Researcher: How does a helical minibinder hold on to a site where hydrophobic side chains lie among amides, charges and exposed loop backbone? The target is a probable nicotinate-nucleotide adenylyltransferase from Pseudoalteromonas.

Target sequence: MLLFGGTFDPVHIGHLNMANQCLNHFNSEQLFFMPNRVPAHKQASNISNADKLAMLRLAIASEPRFKIDERELHREGPSYSLLSLQELREELDSAGSHQEPILFLMGLDSFNSFDSWYQWQQITSLCHLVVYQRPQERLDLSATLAQYLSQHQCQQGAALNNQRSGLVYFLPGPQLAVSSSEVRAKLQRQQPCEELLTPPVYQYIRDKRLYIG

Starting binder, 65 residues: MSRRERRERRERRQREAIRQYSLLLMMQAQVAEFARRHGNTPEARAATRAIYQMMPALNAWLAQD

A model of the two together, with the target as the first chain:
């Protein structure tokens, strides 16, 4: 199971390219985008979680293999990945898929601070980590994470099928150098950025006058 | 080649890859709209497969340095 957690504020072609690469690399039938709920004091913009979900739906409408898991948007309280992964593991167990690996996609910036995630060691018992790196990003780990990586990194994606959780795999190949913060900055300054988004997402942003205030 | 020249080459490739990937996504949206209106015919599935085959090639080109 491929799971792509993120804020998607907004979703952009870098996210879509990475999701497509994952589907193709693992020869998977589906990938779930799992948008997290961002508390108001951490939002970099005036965008509601409903707007982010609407934009994500528009972005993935052309690819039937892309799905959305909305559970974090509907959860009261903090948006902890541990809770979502526990629920997902329970659902797989109930469906008789006890040994199905969960592949949790994250950017290198998130992986660099993964040991600050709520109960990160329990997270590793529930899923594999699939890490992607944008051209501008660099590995910058605590001693704790560096030790974990040295013990659990696998070099072949096929290894992720041999156990249901606990490995770290770096997705091969370069990613597009696009970030949501770059898109938000261009929108704020009214600079051209349509090609960084899909046409329906760009139109939604324009119609709703998002990111300009 | 200097460090500056290598960085500039990678940046040009990034801009071109962004442009080409945006075009592929627009093509994918048109095929999906056609399939929605006229059914997921063998021709629509073949067009979708062709677009997906172009994405790995674009990524491979982007990986060259």
């Amino acid at each position: 199971m491929l799971l792509f957690g993120g804020t998607f504020d907004p979703v952009h072609i870098g996210h879509l390219n990475m999701a497509n690469q994952c589907l193709n690399h693992f020869n998977s039938e589906q990938l779930f985008f799992m948008p997290n709920r961002v508390p108001a004091h951490k939002q970099a913009s005036n965008i509601s979680n409903a707007d982010k979900l609407a934009m994500l739906r528009l972005a993935i409408a052309s690819e039937p293999r892309f799905k959305i898991d909305e559970r974090e948007l509907h959860r009261e309280g903090p948006s902890y990945s541990l809770l979502s992964l526990q629920e997902l593991r329970e659902e797989l167990d109930s469906a008789g898929s006890h040994q199905e690996p969960i592949l949790f996609l994250m950017g290198l910036d998130s992986f660099n601070s993964f040991d600050s995630w709520y109960q990160w060691q329990q997270i590793t018992s529930l899923c594999h980590l699939v890490v992607y790196q944008r051209p501008q990003e660099r590995l910058d780990l605590s001693a704790t994470l560096a030790q974990y990586l040295s013990q659990h990194q696998c070099q072949q994606g096929a290894a992720l099928n041999n156990q249901r959780s606990g490995l770290v795999y770096f997705l091969p190949g370069p990613q597009l150098a696009v970030s949501s913060s770059e898109v938000r900055a261009k929108l704020q300054r009214q600079q051209p950025c349509e090609e960084l988004l899909t046409p329906p997402v760009y139109q939604y942003i324009r119609d709703k006058r998002l990111y300009i205030g | 080649m200097s460090r500056r020249e290598r960085r500039e080459r990678r940046e040009r490739r990034q801009r071109e890859a962004i442009r080409q990937y945006s075009l592929l996504l627009m093509m994918q949206a048109q095929v999906a709209e056609f399939a929605r209106r006229h059914g997921n015919t063998p021709e629509a599935r073949a067009a979708t497969r062709a677009i997906y085959q172009m994405m790995p090639a674009l990524n491979a080109w982007l990986a060259q340095d």

Modeller: It has to cover the nonpolar surface while supplying partners for the polar groups it buries. All structures and binding effects here come from computation, and none is an experimental measurement.

The binder's first helix does much of the covering. Its Q14 meets the target's Q175 to A177 loop, I18 and L25 rest on target I13, Y21 lies over target L16 and N17, and Q28 and A32 reach target S62. The second helix adds contacts from Y52 to A63. Each variant is compared with the reference, meaning the best design up to that point.

Researcher: What does A63S do, near the end of the second helix?

Modeller: The predicted effect is negative. Binder A63 rests against target P174, whereas serine finds no lasting contact. A small nonpolar group probably suits the proline ring better than a hydroxyl does. Contacts also shift elsewhere, and the starting design remains the reference.

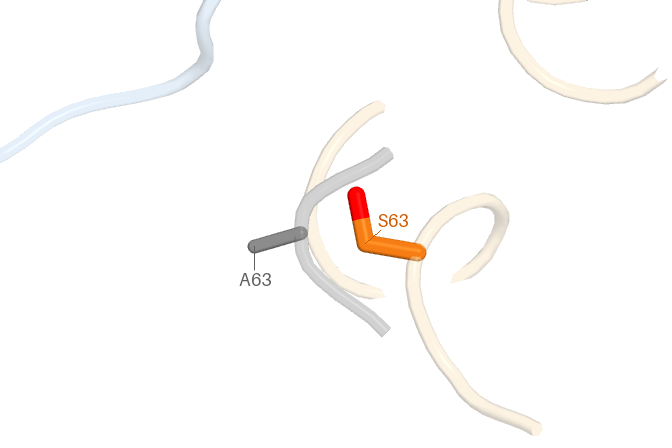
A63S, with no target residue near enough to draw, in the close-up colours of gray for the old side chain, orange for the new and blue for any target residues. Throughout, dashed lines are the polar contacts of just the one model drawn; the text counts only contacts that most of the models share.

Researcher: And Y52R, earlier in that helix?

Modeller: This variant is predicted to bind much more tightly. The tyrosine hydrogen-bonds to target E63 and lies against E63 and R65. Arginine forms a salt bridge with E63 and still leans on R65, while binder Q28 gains a hydrogen bond to E63. The charge pairing seems to outweigh any repulsion from the nearby R65. Y52R becomes part of the reference.

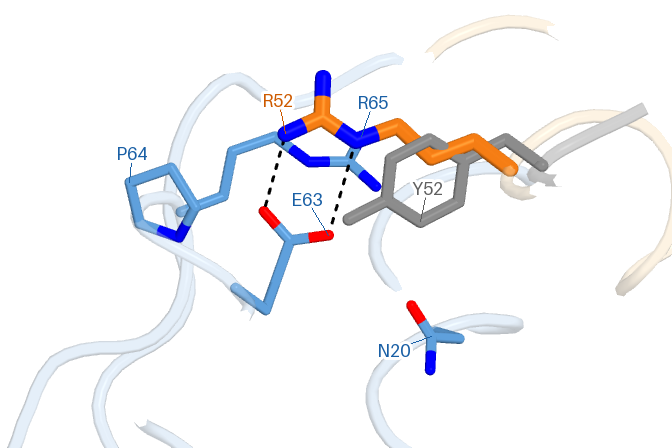
Y52R with target N20, E63, P64 and R65.

Researcher: What happens with R19L in the first helix?

Modeller: Predicted affinity is far lower. Binder R19 only grazes target E195, and leucine has no persistent target contact. Opposite charges attract without close packing, so the arginine may contribute more than its light touch suggests. The reference keeps R19.

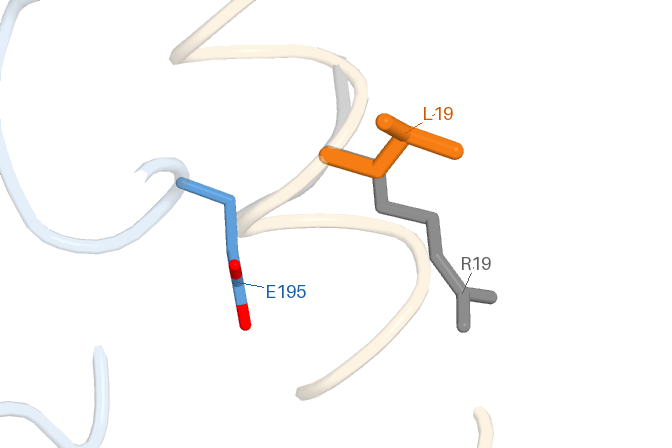
R19L with target E195.

Researcher: How does A63K fare?

Modeller: It is predicted to impair binding severely. Like serine, lysine fails to keep the alanine's contact with target P174, and binder N59 loses its hold on target N17 and Q21. A long, charged side chain appears to be a poor match for this spot, so alanine stays.

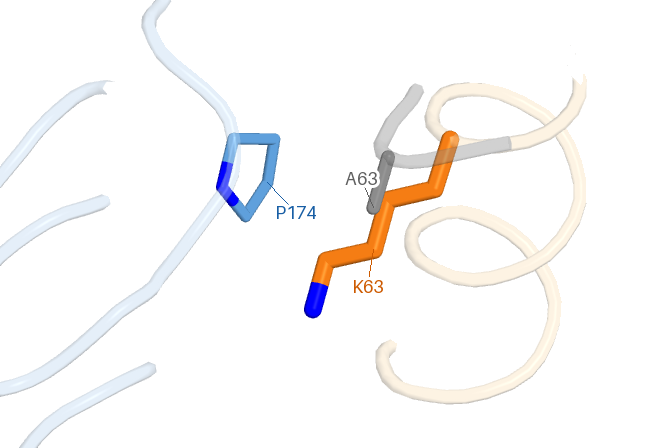
A63K with target P174.

Researcher: What about Q14M, toward the start of the first helix?

Modeller: Predicted affinity decreases sharply. Methionine fits against target L176 and A177 as glutamine does, but cannot reproduce its hydrogen bonds to the backbone of Q175 and A177. No other contact changes, which points to the amide as the valuable part. Covering loop backbone without offering it a polar partner is probably costly.

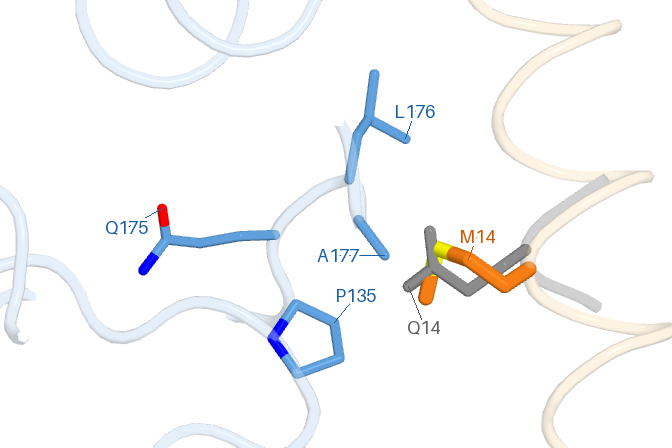
Q14M with target P135, Q175, L176 and A177.

Researcher: F34Y adds a hydroxyl farther along that helix. What follows?

Modeller: The predicted effect is strongly negative. Neither ring makes a sustained contact with the target, so direct interactions do not explain it. Binder N59 rearranges and A63 leaves target P174, which could reflect a change in how the binder's helices sit together. F34 is retained.

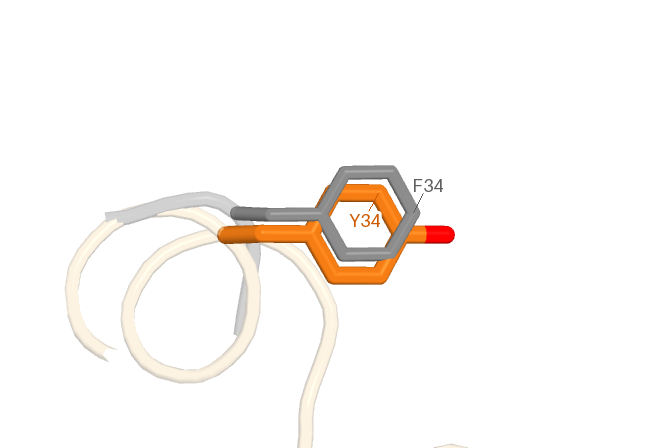
F34Y, with no target residue close enough to be drawn.

Researcher: And L62Y in the second helix?

Modeller: That variant is predicted to bind more weakly. The leucine lightly touches target P174 and L176, while tyrosine only brushes P174. Elsewhere, binder Y21 comes away from target L16, and binder Q28 loses its hydrogen bond to E63. The larger ring may disturb the fit without adding useful contact, and leucine stays.

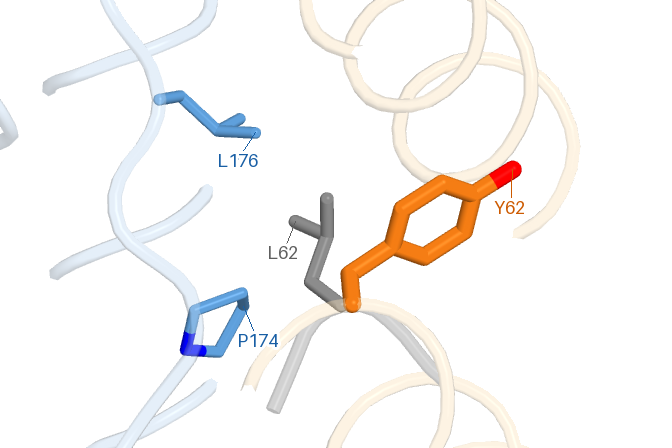
L62Y with target P174 and L176.

Researcher: What is the result of A29V in the first helix?

Modeller: Predicted affinity is much lower. Alanine just reaches target S62, whereas valine settles against target P200. Despite that new contact, binder N59 loses its hydrogen bond to target N17, and binder A63 leaves P174. The added bulk may shift the pose, and valine's branched side chain is also less comfortable in a helix. A29 remains.

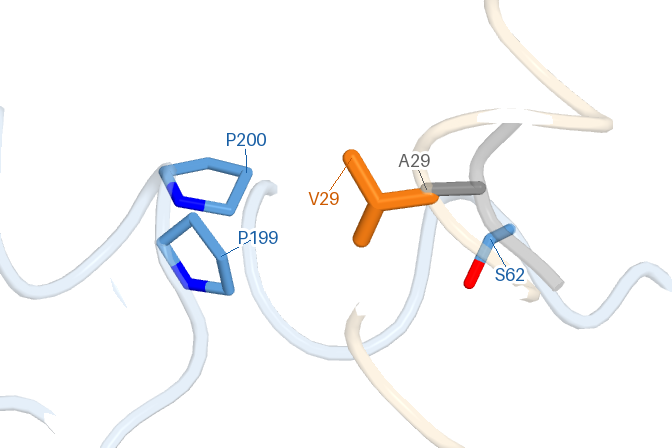
A29V with target S62, P199 and P200.

Researcher: Y21F removes a hydroxyl from the middle of that helix. How does it compare?

Modeller: It is predicted to bind far more weakly. Phenylalanine preserves the ring's contacts with target L16, N17 and L176, and even adds I13, but the hydrogen bond to target N20 disappears. Binder N59 also loses its contacts with N17 and Q21. Extra hydrophobic contact apparently cannot replace the hydroxyl, so the reference keeps tyrosine.

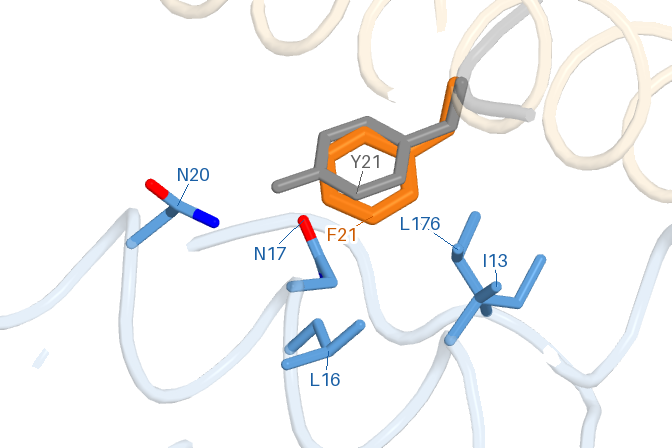
Y21F with target I13, L16, N17, N20 and L176.

Researcher: What does A32I do, farther along the same helix?

Modeller: Predicted affinity decreases steeply. Both side chains sit against target S62 and the other contacts are unchanged, so they offer no clear explanation. A bulky hydrophobic group may simply be crowded beside this polar loop residue. Alanine is kept.

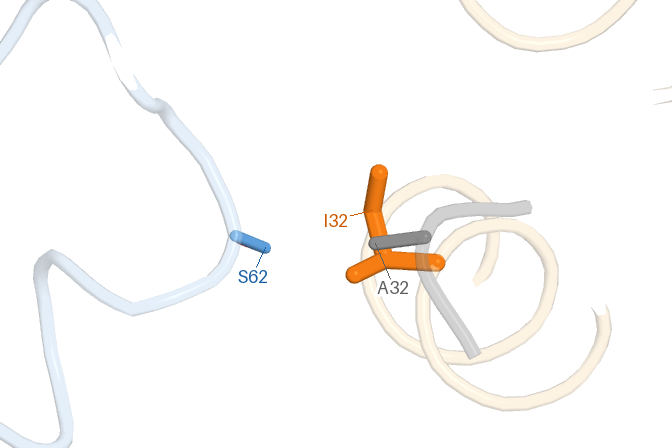
A32I with target S62.

Researcher: And reversing a charge with R19D?

Modeller: The mutation is predicted to impair binding greatly. Aspartate skims target E195 as arginine does, but now the charges are alike. Binder Q28 and A63 also lose their packing on the target. Taken with R19L, this suggests that the positive charge is useful here, although arginine's role within the binder's own helix could matter too.

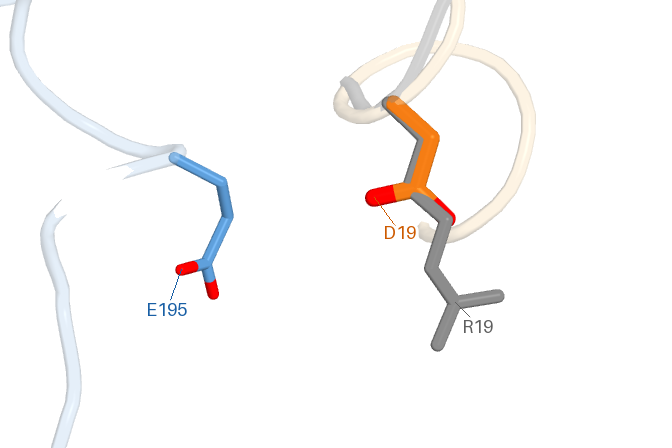
R19D with target E195.

Researcher: What about R52I?

Modeller: Its predicted effect is negative, and large. Isoleucine gives up the salt bridge to target E63 and has only a glancing contact with R65. Binder Y21 also trades its hydrogen bond to target N20 for one to N17. Removing the like charge beside R65 does not appear to compensate, which supports the idea that reaching E63 is what counts. R52 stays.

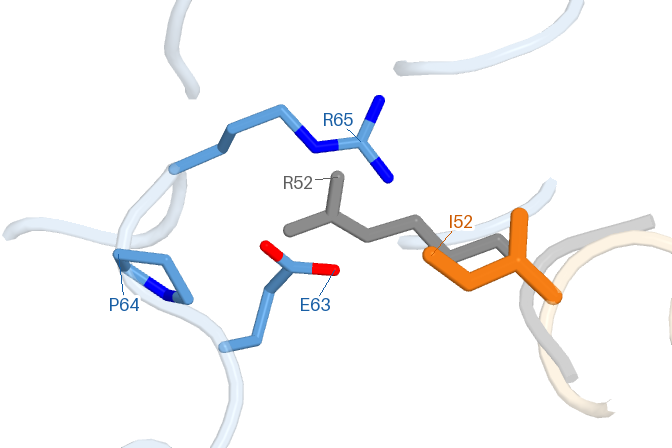
R52I with target E63, P64 and R65.

Researcher: How does N59H in the second helix compare?

Modeller: Predicted affinity is lower. Histidine retains the asparagine's hydrogen bond to target N17 and its contact with Q21, and also lies against N17. Binder Y21 gains a hydrogen bond to the backbone of N17, while binder Q28 loses its bond to E63. These mixed changes do not settle the cause, though the compact amide may fit more easily. N59 is retained.

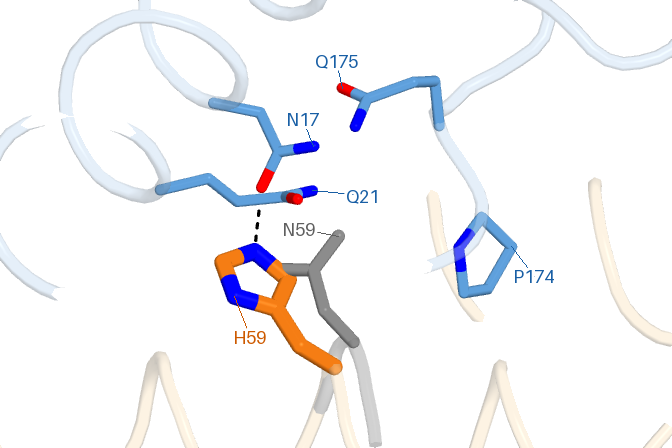
N59H with target N17, Q21, P174 and Q175.

Researcher: And a histidine in the first helix, Y21H?

Modeller: Predicted affinity decreases. The smaller ring still meets target N17 and L176, but loses the contact with L16 and the hydrogen bond to N20. Since phenylalanine also lacks that bond, the likely requirement is a ring that carries a polar group far enough to reach N20. Tyrosine stays in the reference.

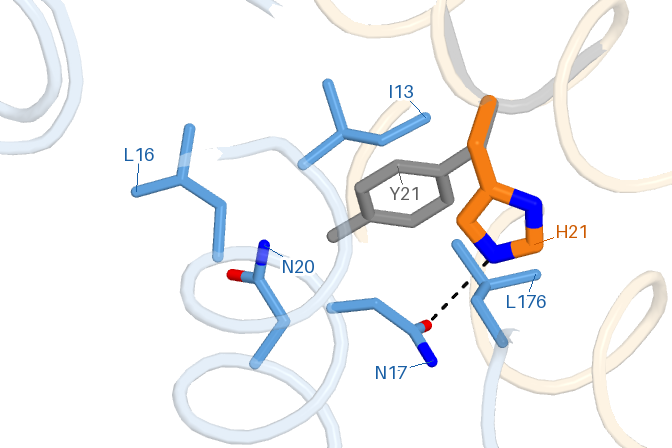
Y21H with target I13, L16, N17, N20 and L176.

Researcher: What comes of L25M, one turn along?

Modeller: The variant is predicted to bind much more weakly. Leucine nestles against target I13, while methionine loses that contact and only brushes L16 and N20. Binder Q28 and N59 shift as well. Both side chains are hydrophobic, so leucine's branched shape is probably what suits this patch, and it is kept.

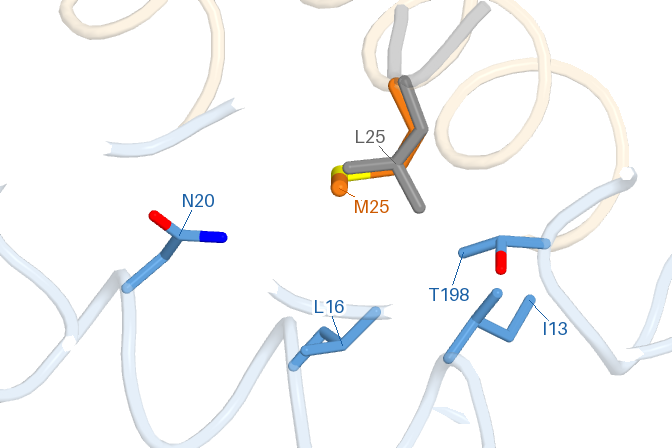
L25M with target I13, L16, N20 and T198.

Researcher: Q28N shortens a side chain by one carbon. What is the effect?

Modeller: Predicted affinity is far lower. Glutamine lies against target S62 and hydrogen-bonds to E63, whereas asparagine bonds to the backbone of S62 instead. Binder R52 also comes off target R65, and binder N59 loses N17 and Q21. The shorter reach may change how the binder sits against this loop. Q28 remains.

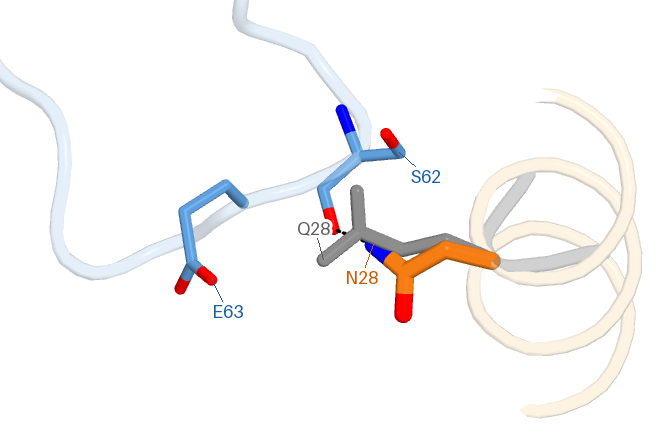
Q28N with target S62 and E63.

Researcher: And P56A, within the second helix?

Modeller: It is predicted to improve binding. Proline and alanine each make only faint contact with target N24. Elsewhere, binder L25 takes over from Y21 against target L16, while binder Q28 loses its bond to E63 and binder M55 leaves N20. Those changes do not obviously explain the gain. Alanine restores a backbone NH that proline lacks, so a more regular helix is a plausible reason. P56A joins the reference.

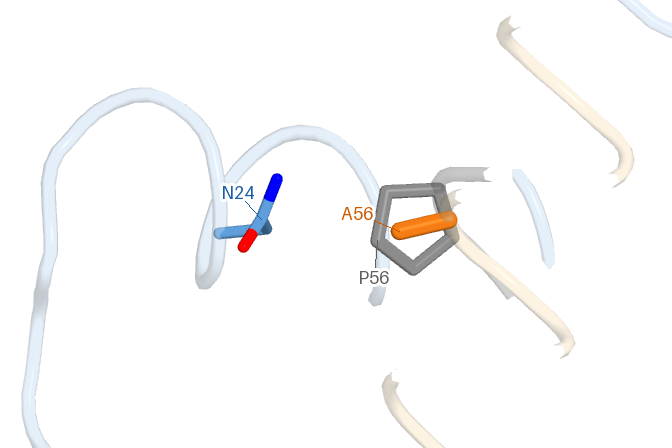
P56A with target N24.

Researcher: Which design comes out best overall?

Modeller: The one carrying Y52R and P56A. Its predicted affinity is much higher than that of the starting design, and its interface is modelled with confidence.

Final binder: MSRRERRERRERRQREAIRQYSLLLMMQAQVAEFARRHGNTPEARAATRAIRQMMAALNAWLAQD

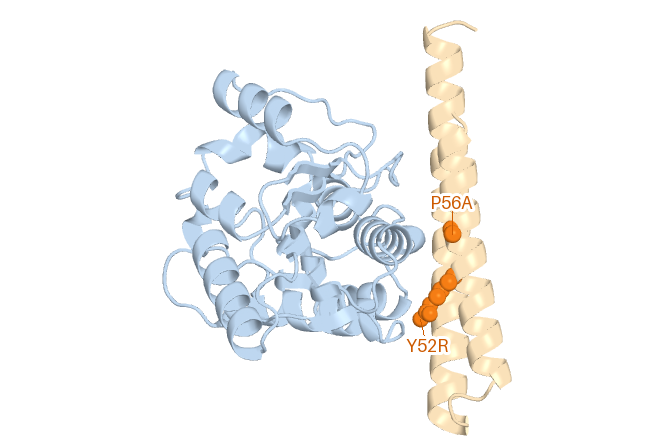
The final complex, with the target in pale blue, the binder in pale orange and the side chains changed by Y52R and P56A as orange spheres.

Researcher: So what does this target want from a binder?

Modeller: The predictions favor a fitted hydrophobic centre flanked by polar groups with the right reach. On the first helix, I18 covers target I13, V178 and E195, and L25 covers I13 and L16. Binder S22 and M26 meet target E195 and P199, though they and I18 go untested by mutation. The Q14 amide pairs with the backbone of target Q175 and A177, and Y21 supplies a ring for target N17 and L176 and a hydroxyl for N20. Glutamine is preferred at binder position 28, beside target S62, and arginine at 19, near target E195.

On the second helix, the predictions favor arginine at 52 to pair with target E63, a compact amide at 59 for target N17 and Q21, leucine at 62 against target P174, and alanine over proline at 56.

They disfavor replacing the binder's hydrogen-bonding or charged side chains with hydrophobic ones, shortening Q28, and swapping L25 for a flexible chain. They also count against extra bulk at 29, 32 and 62, polar replacements for A63, and a hydroxyl on F34, even though that residue has no stable contact with the target.